A proline set in a helix, with arginines close beside it, marks the binding site on the target, a CRISPR locus-related DNA-binding protein from Halobacteria. The sequence used may represent one domain of that protein.

Target sequence: MRTYVSTIGHYSPRVMRPILDNGLDADDVVVLLRPRGDTSDRAKSAIQDVEQTVNELGPGSDIVVEEVSYEAFEAAVLECVDVLEAAEGTVVLNFDGGPREIFLPLTVAAIARPDVVDLALQFRDVDEEIEEIDLPNLMSRPSDATLDTLRYLVSIDESTTLPRISDETGKSRSTAGRHLDALESDGAVETWMEGKTRHVAPTLAGRLRA

The starting design was a 71-residue minibinder that met this site with two helices.

Starting sequence: HNSRFTEADLAELKRQFDDMFRRADRYQREHSSDDLAPEEDARNYAQFKAYLRELLRIYYEYRQAEAELAQ

Predicted complex (target, then binder):
């Protein structure tokens, strides 16, 4: 069961691409986000044409048009969070298209709640490619006690090991280990074992917080 | 043995789908100016929908080939 979430302004093939790539089954849902009170004929035609295509591709699937405030940014963000939280199953978020008044609040909502988004997509105009985006968890902040370790890890621009961190920073292996545990819990690094050696690399969230 | 499609046919249909997607997408981006007269905008939208119909035709042929090869 999948929920596809997309902004919509004018109909573009980008709205449909995730559906065509991943499929549309009878229990799936397509959610289209638009500004509350947009009465333009082009927007109405776009929604109608998307609805017709969705009905052809996945008989028995559901399509939902959600209207989001455009006049108050805080309200728009919270309404986007509500839409993402209500989405069931695998949530596929398409960051393409649509009015900036909805795109920006939706982007903020997704970054604030990466736990409710399973796949995020971006279309690049320059080279006409589609990119899967890893949404960073920016809601958890590393403690001051671990920040110098994080800054070291980001400075070396490659993965490293617990013994090397200990050697280069002068911290004991036990202290460096506790720092990696805390940083991993905060989402700032990933660790893994190769043999008996713990390896570590910073995440995007770690790089941003360093 | 009874499939009308080969793996090479499936790969060619995927290439045609990707090519048609890029053409439809480029057409929409290039013909969606805010400055268009209403009748020109309507003609551009109709042409865009023709591209979408062709994209969906290729998609359905790809899905049929995929299903027959899976048998």
């Amino acid at each position: 069961m999948r929920t596809y979430v997309s902004t919509i302004g004018h109909y573009s093939p980008r709205v449909m691409r995730p559906i065509l790539d991943n499929g549309l089954d009878a229990d799936d849902v397509v959610v289209l986000l638009r500004p509350r009170g947009d009465t333009s004929d082009r927007a109405k035609s776009a929604i109608q044409d998307v609805e017709q295509t969705v009905n052809e591709l996945g008989p028995g699937s559901d399509i939902v048009v959600e209207e989001v405030s455009y006049e108050a940014f805080e309200a728009a963000v919270l309404e986007c969070v509500d839409v993402l939280e209500a989405a069931e199953g695998t949530v596929v978020l398409n960051f393409d298209g649509g009015p900036r008044e909805i795109f920006l609040p939706l982007t903020v909502a997704a970054i604030a709640r990466p736990d409710v988004v399973d796949l995020a997509l971006q279309f690049r105009d320059v080279d006409e490619e589609i990119e899967e985006i890893d949404l960073p968890n920016l809601m958890s902040r590393p403690s001051d006690a671990t920040l110098d370790t994080l800054r070291y890890l980001v400075s070396i621009d490659e993965s490293t090991t617990l013994p090397r961190i200990s050697d280069e920073t002068g911290k004991s292996r036990s202290t460096a280990g506790r720092h990696l545990d805390a940083l991993e819990s905060d989402g700032a690094v990933e660790t893994w074992m190769e043999g008996k050696t713990r390896h570590v690399a910073p995440t995007l969230a770690g790089r941003l917080r360093a | 043995h009874n499939s009308r499609f080969t793996e090479a046919d499936l790969a060619e249909l995927k290439r045609q789908f990707d090519d048609m997607f890029r053409r439809a997408d480029r057409y929409q981006r290039e013909h969606s100016s805010d400055d268009l007269a209403p009748e020109e905008d309507a003609r551009n939208y109709a042409q865009f929908k023709a591209y979408l119909r062709e994209l969906l035709r290729i998609y359905y042929e790809y899905r049929q080939a995929e299903a027959e090869l899976a048998q």

Binder helix 1 lay across the proline, Pro13, and the target's Arg14 and Arg17, while helix 2 extended along the target from Arg42 to Leu57. All structures and changes in binding described here were predicted by computation, and none was measured.

## Trial 1: Phe21Tyr

According to the prediction, Phe21Tyr made the starting design far worse at holding the target. Phe21, on binder helix 1, had nestled among the target's Pro13, Arg14, Arg17 and Phe123. The tyrosine variant could not be placed reliably, possibly because this pocket had no room or hydrogen-bond partner for an added hydroxyl. The starting design remained the running best.

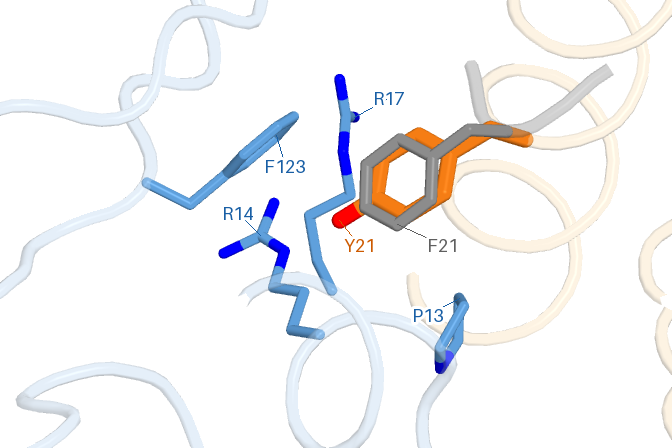
Phe21Tyr, with the old side chain in gray, the new one in orange, and target residues Pro13, Arg14, Arg17 and Phe123 in blue. Here and below, any dashes link polar atoms that lie close in one sampled model; some don't hold up in repeat predictions, and the text doesn't count them.

## Trial 2: Asp25Trp

As a variant of the running best, Asp25Trp was a far weaker predicted binder and was dropped. Asp25, a turn further along helix 1, had rested against the target's Pro13 and formed a salt bridge with Arg14. No dependable bound structure emerged with tryptophan, whose large ring may not have fitted so close to the target.

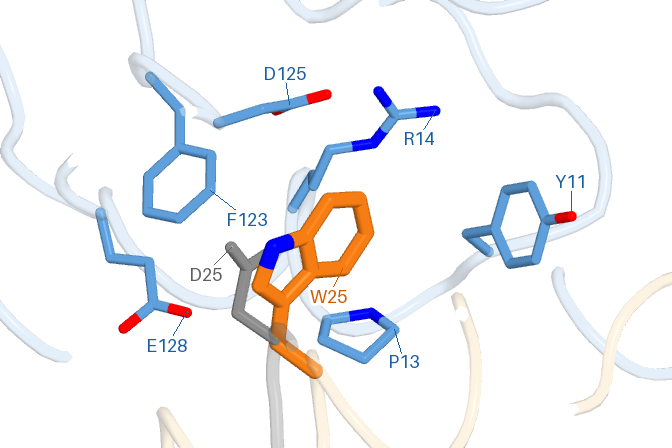
Asp25Trp, shown with target residues including Pro13, Arg14, Phe123 and Glu128.

## Trial 3: Met20Ala

Met20Ala was predicted to leave the design better able to bind, and it became the running best. Neither side chain at this helix 1 position made lasting contact with the target. Elsewhere, binder Gln28 gained contact with the target's Tyr11 and a hydrogen bond to the Ser12 backbone, while binder Phe48 drew away from both residues. These mixed shifts did not clearly explain the gain.

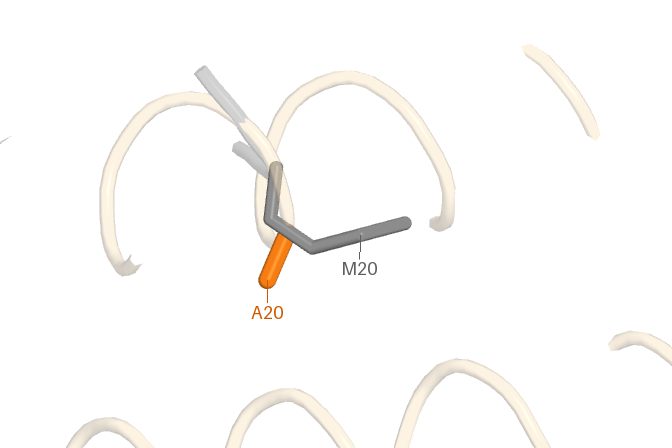
Met20Ala, with no target residue near enough to be drawn.

## Trial 4: Arg57Asn + Tyr60Trp

In the prediction, Arg57Asn + Tyr60Trp made the binder better at holding the target, and both helix 2 mutations were carried forward. Binder position 57 had no stable contact before or after. Tyr60 had leaned on the target's Leu57, and Trp60 kept that contact while lying against and hydrogen-bonding to Glu56. Binder Arg53 also gained a salt bridge to Glu56. The indole, a broad ring with a hydrogen-bond donor, plausibly suited this partly acidic patch, although neither mutation was tested alone.

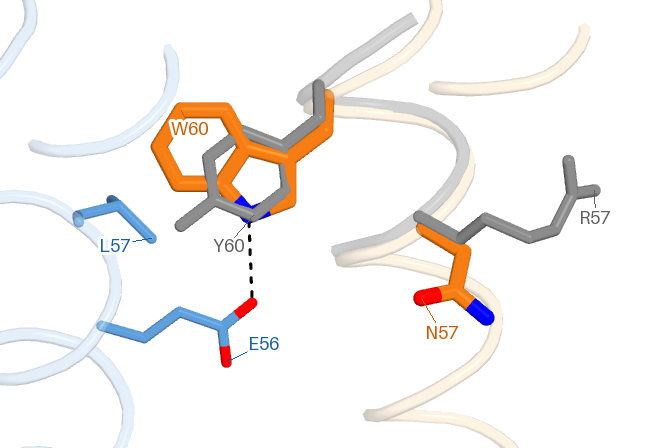
Arg57Asn + Tyr60Trp, shown with target residues Glu56 and Leu57.

## Trial 5: Phe21Val + Tyr45Arg

Relative to the running best, Phe21Val + Tyr45Arg was computed to be a far weaker binder and was discarded. Phe21 had occupied the pocket beside the target's Pro13, and Tyr45, on helix 2, had touched the target's Ser45 and hydrogen-bonded to Asp49. The variant gave no trustworthy model of the complex. Valine was probably too short to fill the pocket, but arginine may also have contributed.

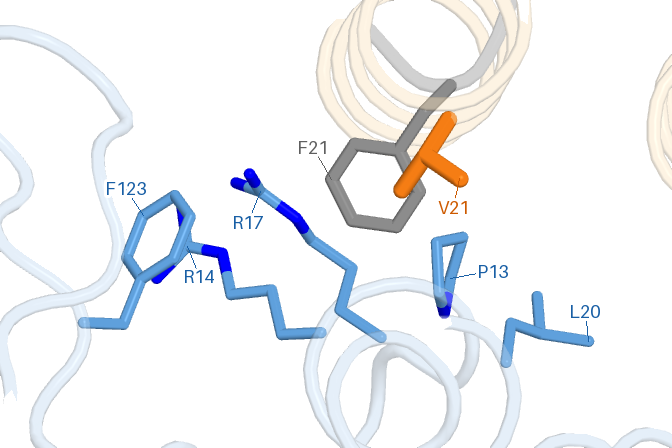
Phe21Val, shown with target residues Pro13, Arg14, Arg17, Leu20 and Phe123.

## Trial 6: Arg29Asp

Arg29Asp was expected to leave the design less able to bind, so arginine stayed. Arg29, on helix 1, had lain against the target's Tyr11 and Arg14 despite sharing the latter's positive charge. Aspartate made no lasting contact, and binder Phe17 and Asp18 lost their hold on the target's Arg17. The reach of the long side chain apparently mattered more than relieving the repulsion.

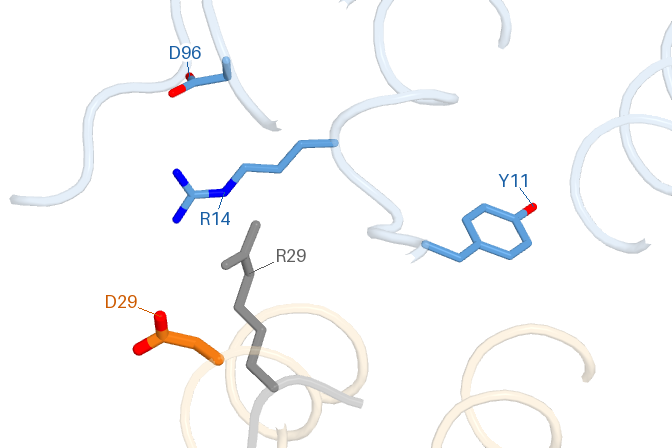
Arg29Asp, shown with target residues Tyr11, Arg14 and Asp96.

## Trial 7: Leu52Trp + Leu55Met

According to the model, Leu52Trp + Leu55Met made the binder better at holding the target, and the pair joined the running best. On helix 2, Leu52 had contacted the target's Met16, whereas Trp52 also reached Pro13 and hydrogen-bonded to Thr53. Leu55 had only grazed the target's Leu20, but Met55 settled against it, as did binder Phe21. The longer side chains probably filled this largely nonpolar surface more completely, though their separate contributions were unresolved.

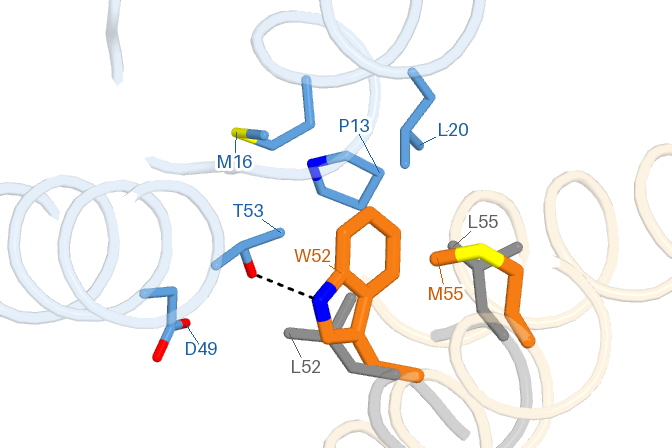
Leu52Trp + Leu55Met, shown with target residues Pro13, Met16, Leu20, Asp49 and Thr53.

## Trial 8: Asp34Tyr + Tyr59Phe

Asp34Tyr + Tyr59Phe was predicted to be about as effective a binder as the running best and was not adopted. In the binder's loop, Asp34 had formed a salt bridge with the target's Arg42, which Tyr34 merely brushed, while the backbone of binder Ser32 gained a hydrogen bond to it. On helix 2, Phe59 still covered the target's Leu20 and Leu57 but lost tyrosine's hydrogen bond to the Leu20 backbone. That hydroxyl and the loop salt bridge both appeared dispensable.

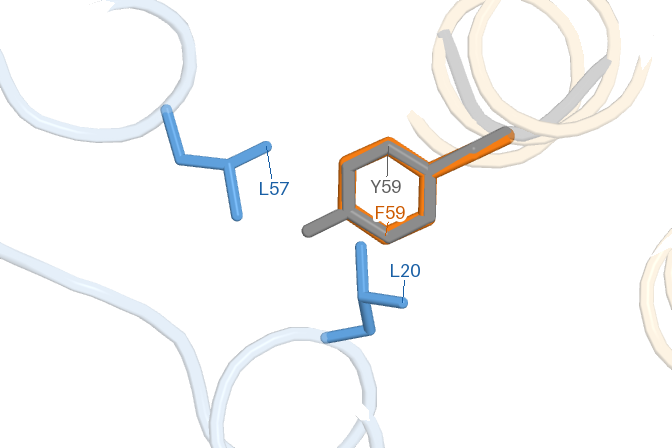
Tyr59Phe, shown with target residues Leu20 and Leu57.

## Trial 9: Arg22Pro + Tyr45Ile

As modelled, Arg22Pro + Tyr45Ile left the design about as able to bind, and the running best stood. Arg22, on helix 1, had hydrogen-bonded to the backbone of the target's Glu128 and paired with Glu129, whereas proline scarcely reached Glu128. Ile45 gave up tyrosine's hydrogen bond to the target's Asp49. The contacts did not explain why these losses were tolerated, particularly as proline tends to disrupt helices.

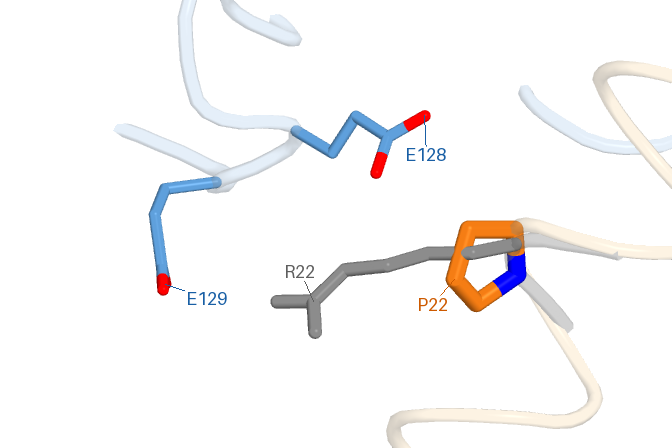
Arg22Pro, shown with target residues Glu128 and Glu129.

## Trial 10: Arg53Tyr

By the prediction, Arg53Tyr made the binder no clearly better or worse at holding the target, and it was not kept. On helix 2, arginine's salt bridge with the target's Glu56 gave way to contact with that residue and hydrogen bonds to it and Gln52. Binder Trp60 meanwhile lost its interactions with Glu56, so gains and losses may have cancelled.

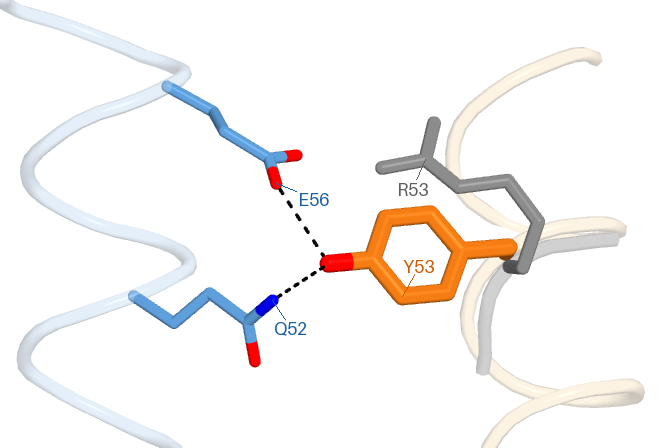
Arg53Tyr, shown with target residues Gln52 and Glu56.

## Trial 11: Asp25Ala + Arg26Val

As a variant of the running best, Asp25Ala + Arg26Val had about equal predicted affinity and was set aside. On helix 1, Ala25 still touched the target's Pro13 and Val26 still touched Glu128, but the respective salt bridges to Arg14 and Glu128 disappeared. Removing Asp25 also took a negative charge away from Glu128, which may have compensated. The tolerance of alanine suggested that the earlier tryptophan had suffered mainly from its bulk.

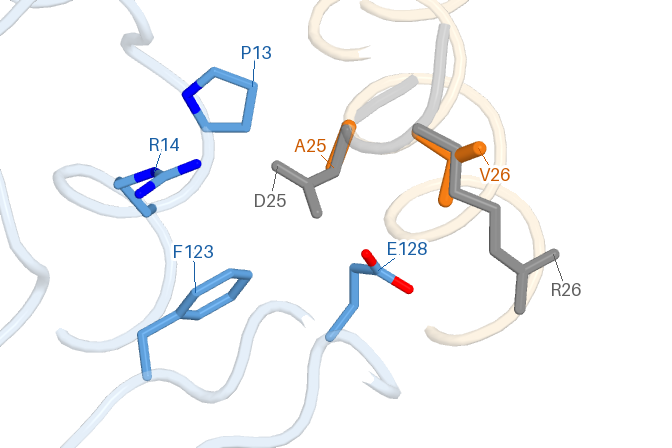
Asp25Ala + Arg26Val, shown with target residues Pro13, Arg14, Phe123 and Glu128.

## Trial 12: Asp41Glu + Leu56Glu

Asp41Glu + Leu56Glu, both on helix 2, was predicted to leave the design less able to bind and was rejected. Glu41 kept aspartate's charge but lost its salt bridge to the target's Arg42. Binder Leu56 had rested on the target's Thr53. Its replacement hydrogen-bonded to that threonine but brought negative charge near the target's own Glu56, which lost its salt bridge with binder Arg53. Either disturbance could have been responsible.

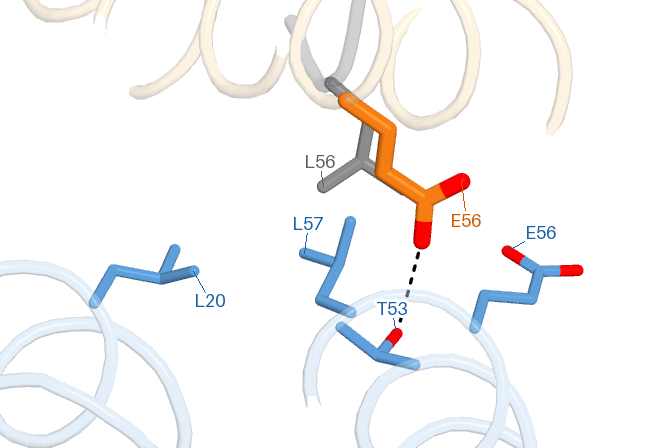
Leu56Glu, shown with target residues Leu20, Thr53, Glu56 and Leu57.

## Trial 13: Arg26Tyr + Trp60His

According to the prediction, Arg26Tyr + Trp60His made the binder worse at holding the target, and neither mutation was retained. Tyr26 lost the salt bridge to the target's Glu128, along with the contact that valine had preserved. His60 still hydrogen-bonded to the target's Glu56 but no longer lay against it or Leu57. Reduced surface contact at either position was a plausible cause.

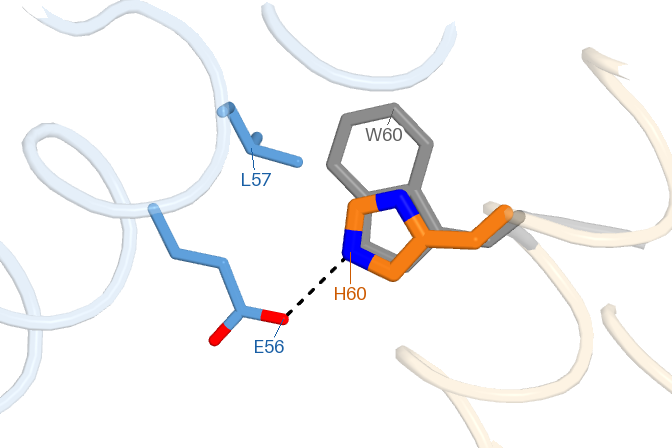
Trp60His, shown with target residues Glu56 and Leu57.

## Trial 14: Gln28Tyr + Leu56Met

Gln28Tyr + Leu56Met was a weaker computed binder than the running best and went no further. On helix 1, Tyr28 stayed against the target's Tyr11, reached Pro13, and exchanged glutamine's hydrogen bond to the Ser12 backbone for one to the His10 backbone. Binder Met56 extended beyond the target's Thr53 to Leu20, Glu56 and Leu57. The broader contacts did not account for the decline, although crowding by the larger side chains was possible.

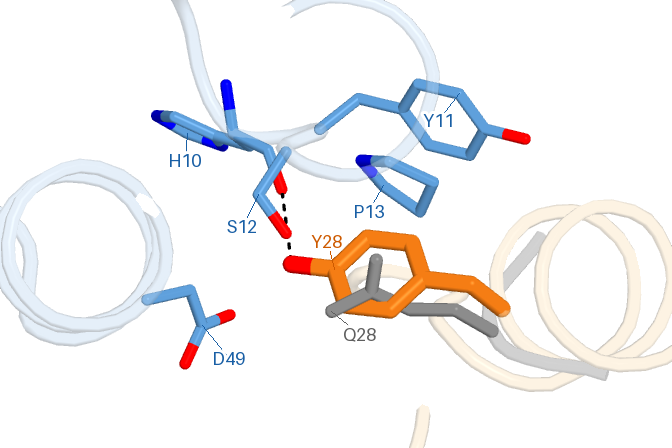
Gln28Tyr, shown with target residues His10, Tyr11, Ser12, Pro13 and Asp49.

## Trial 15: Arg22Lys + Arg53Val

Arg22Lys + Arg53Val was expected to leave the design about as able to bind, and the running best was unchanged. Lys22 preserved the contact with the target's Glu128 and the salt bridge to Glu129, losing the backbone hydrogen bond. Val53 had no persistent contact, which suggested that arginine's salt bridge to the target's Glu56 contributed little.

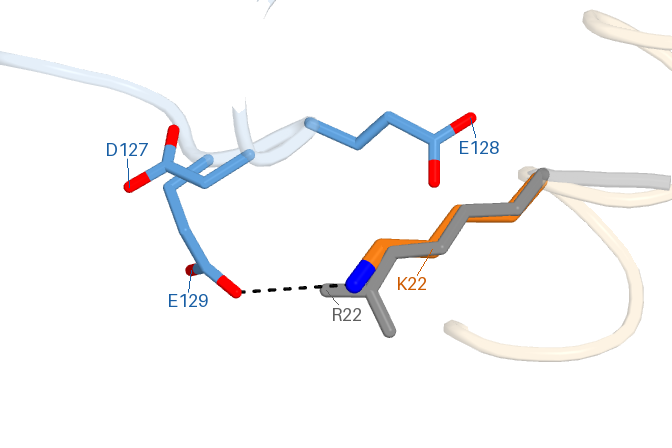
Arg22Lys, shown with target residues Asp127, Glu128 and Glu129.

## The overall best design

The best design came from trial 7 and carried Met20Ala + Leu52Trp + Leu55Met + Arg57Asn + Tyr60Trp. It was predicted to bind far better than the starting design, and its interface was modelled with confidence.

Final sequence: HNSRFTEADLAELKRQFDDAFRRADRYQREHSSDDLAPEEDARNYAQFKAYWREMLNIYWEYRQAEAELAQ

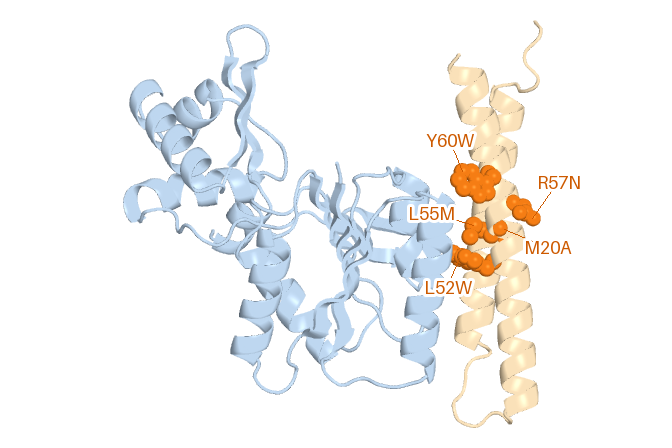
The final complex, with the target in pale blue, the binder in pale orange, and side chains that differ from the start as orange spheres.

## What the predictions favored

The predictions favored a nonpolar core over the target's Pro13, Met16, Leu20 and Leu57. On binder helix 1, this meant phenylalanine at position 21 and a small residue at 25, supported by the long arginine at 29 and, away from the interface, alanine at 20. On helix 2, they favored Trp52 together with Met55, an aromatic ring at 59, and Trp60, which arrived with Asn57. Both tryptophans combined broad contact with a hydrogen bond. Binder Gln28, Asp41 and Leu56 also seemed worth keeping, although that evidence came only from paired mutations.

Salt bridges from binder positions 22, 25, 26, 34 and 53 could be lost in some variants at little predicted cost. The clearest changes to avoid were a hydroxyl on the ring at 21, a bulky residue at 25 and aspartate at 29. Paired mutations also cautioned against a smaller side chain at 21 or 60, and against an acid at binder position 56, close to the target's Glu56.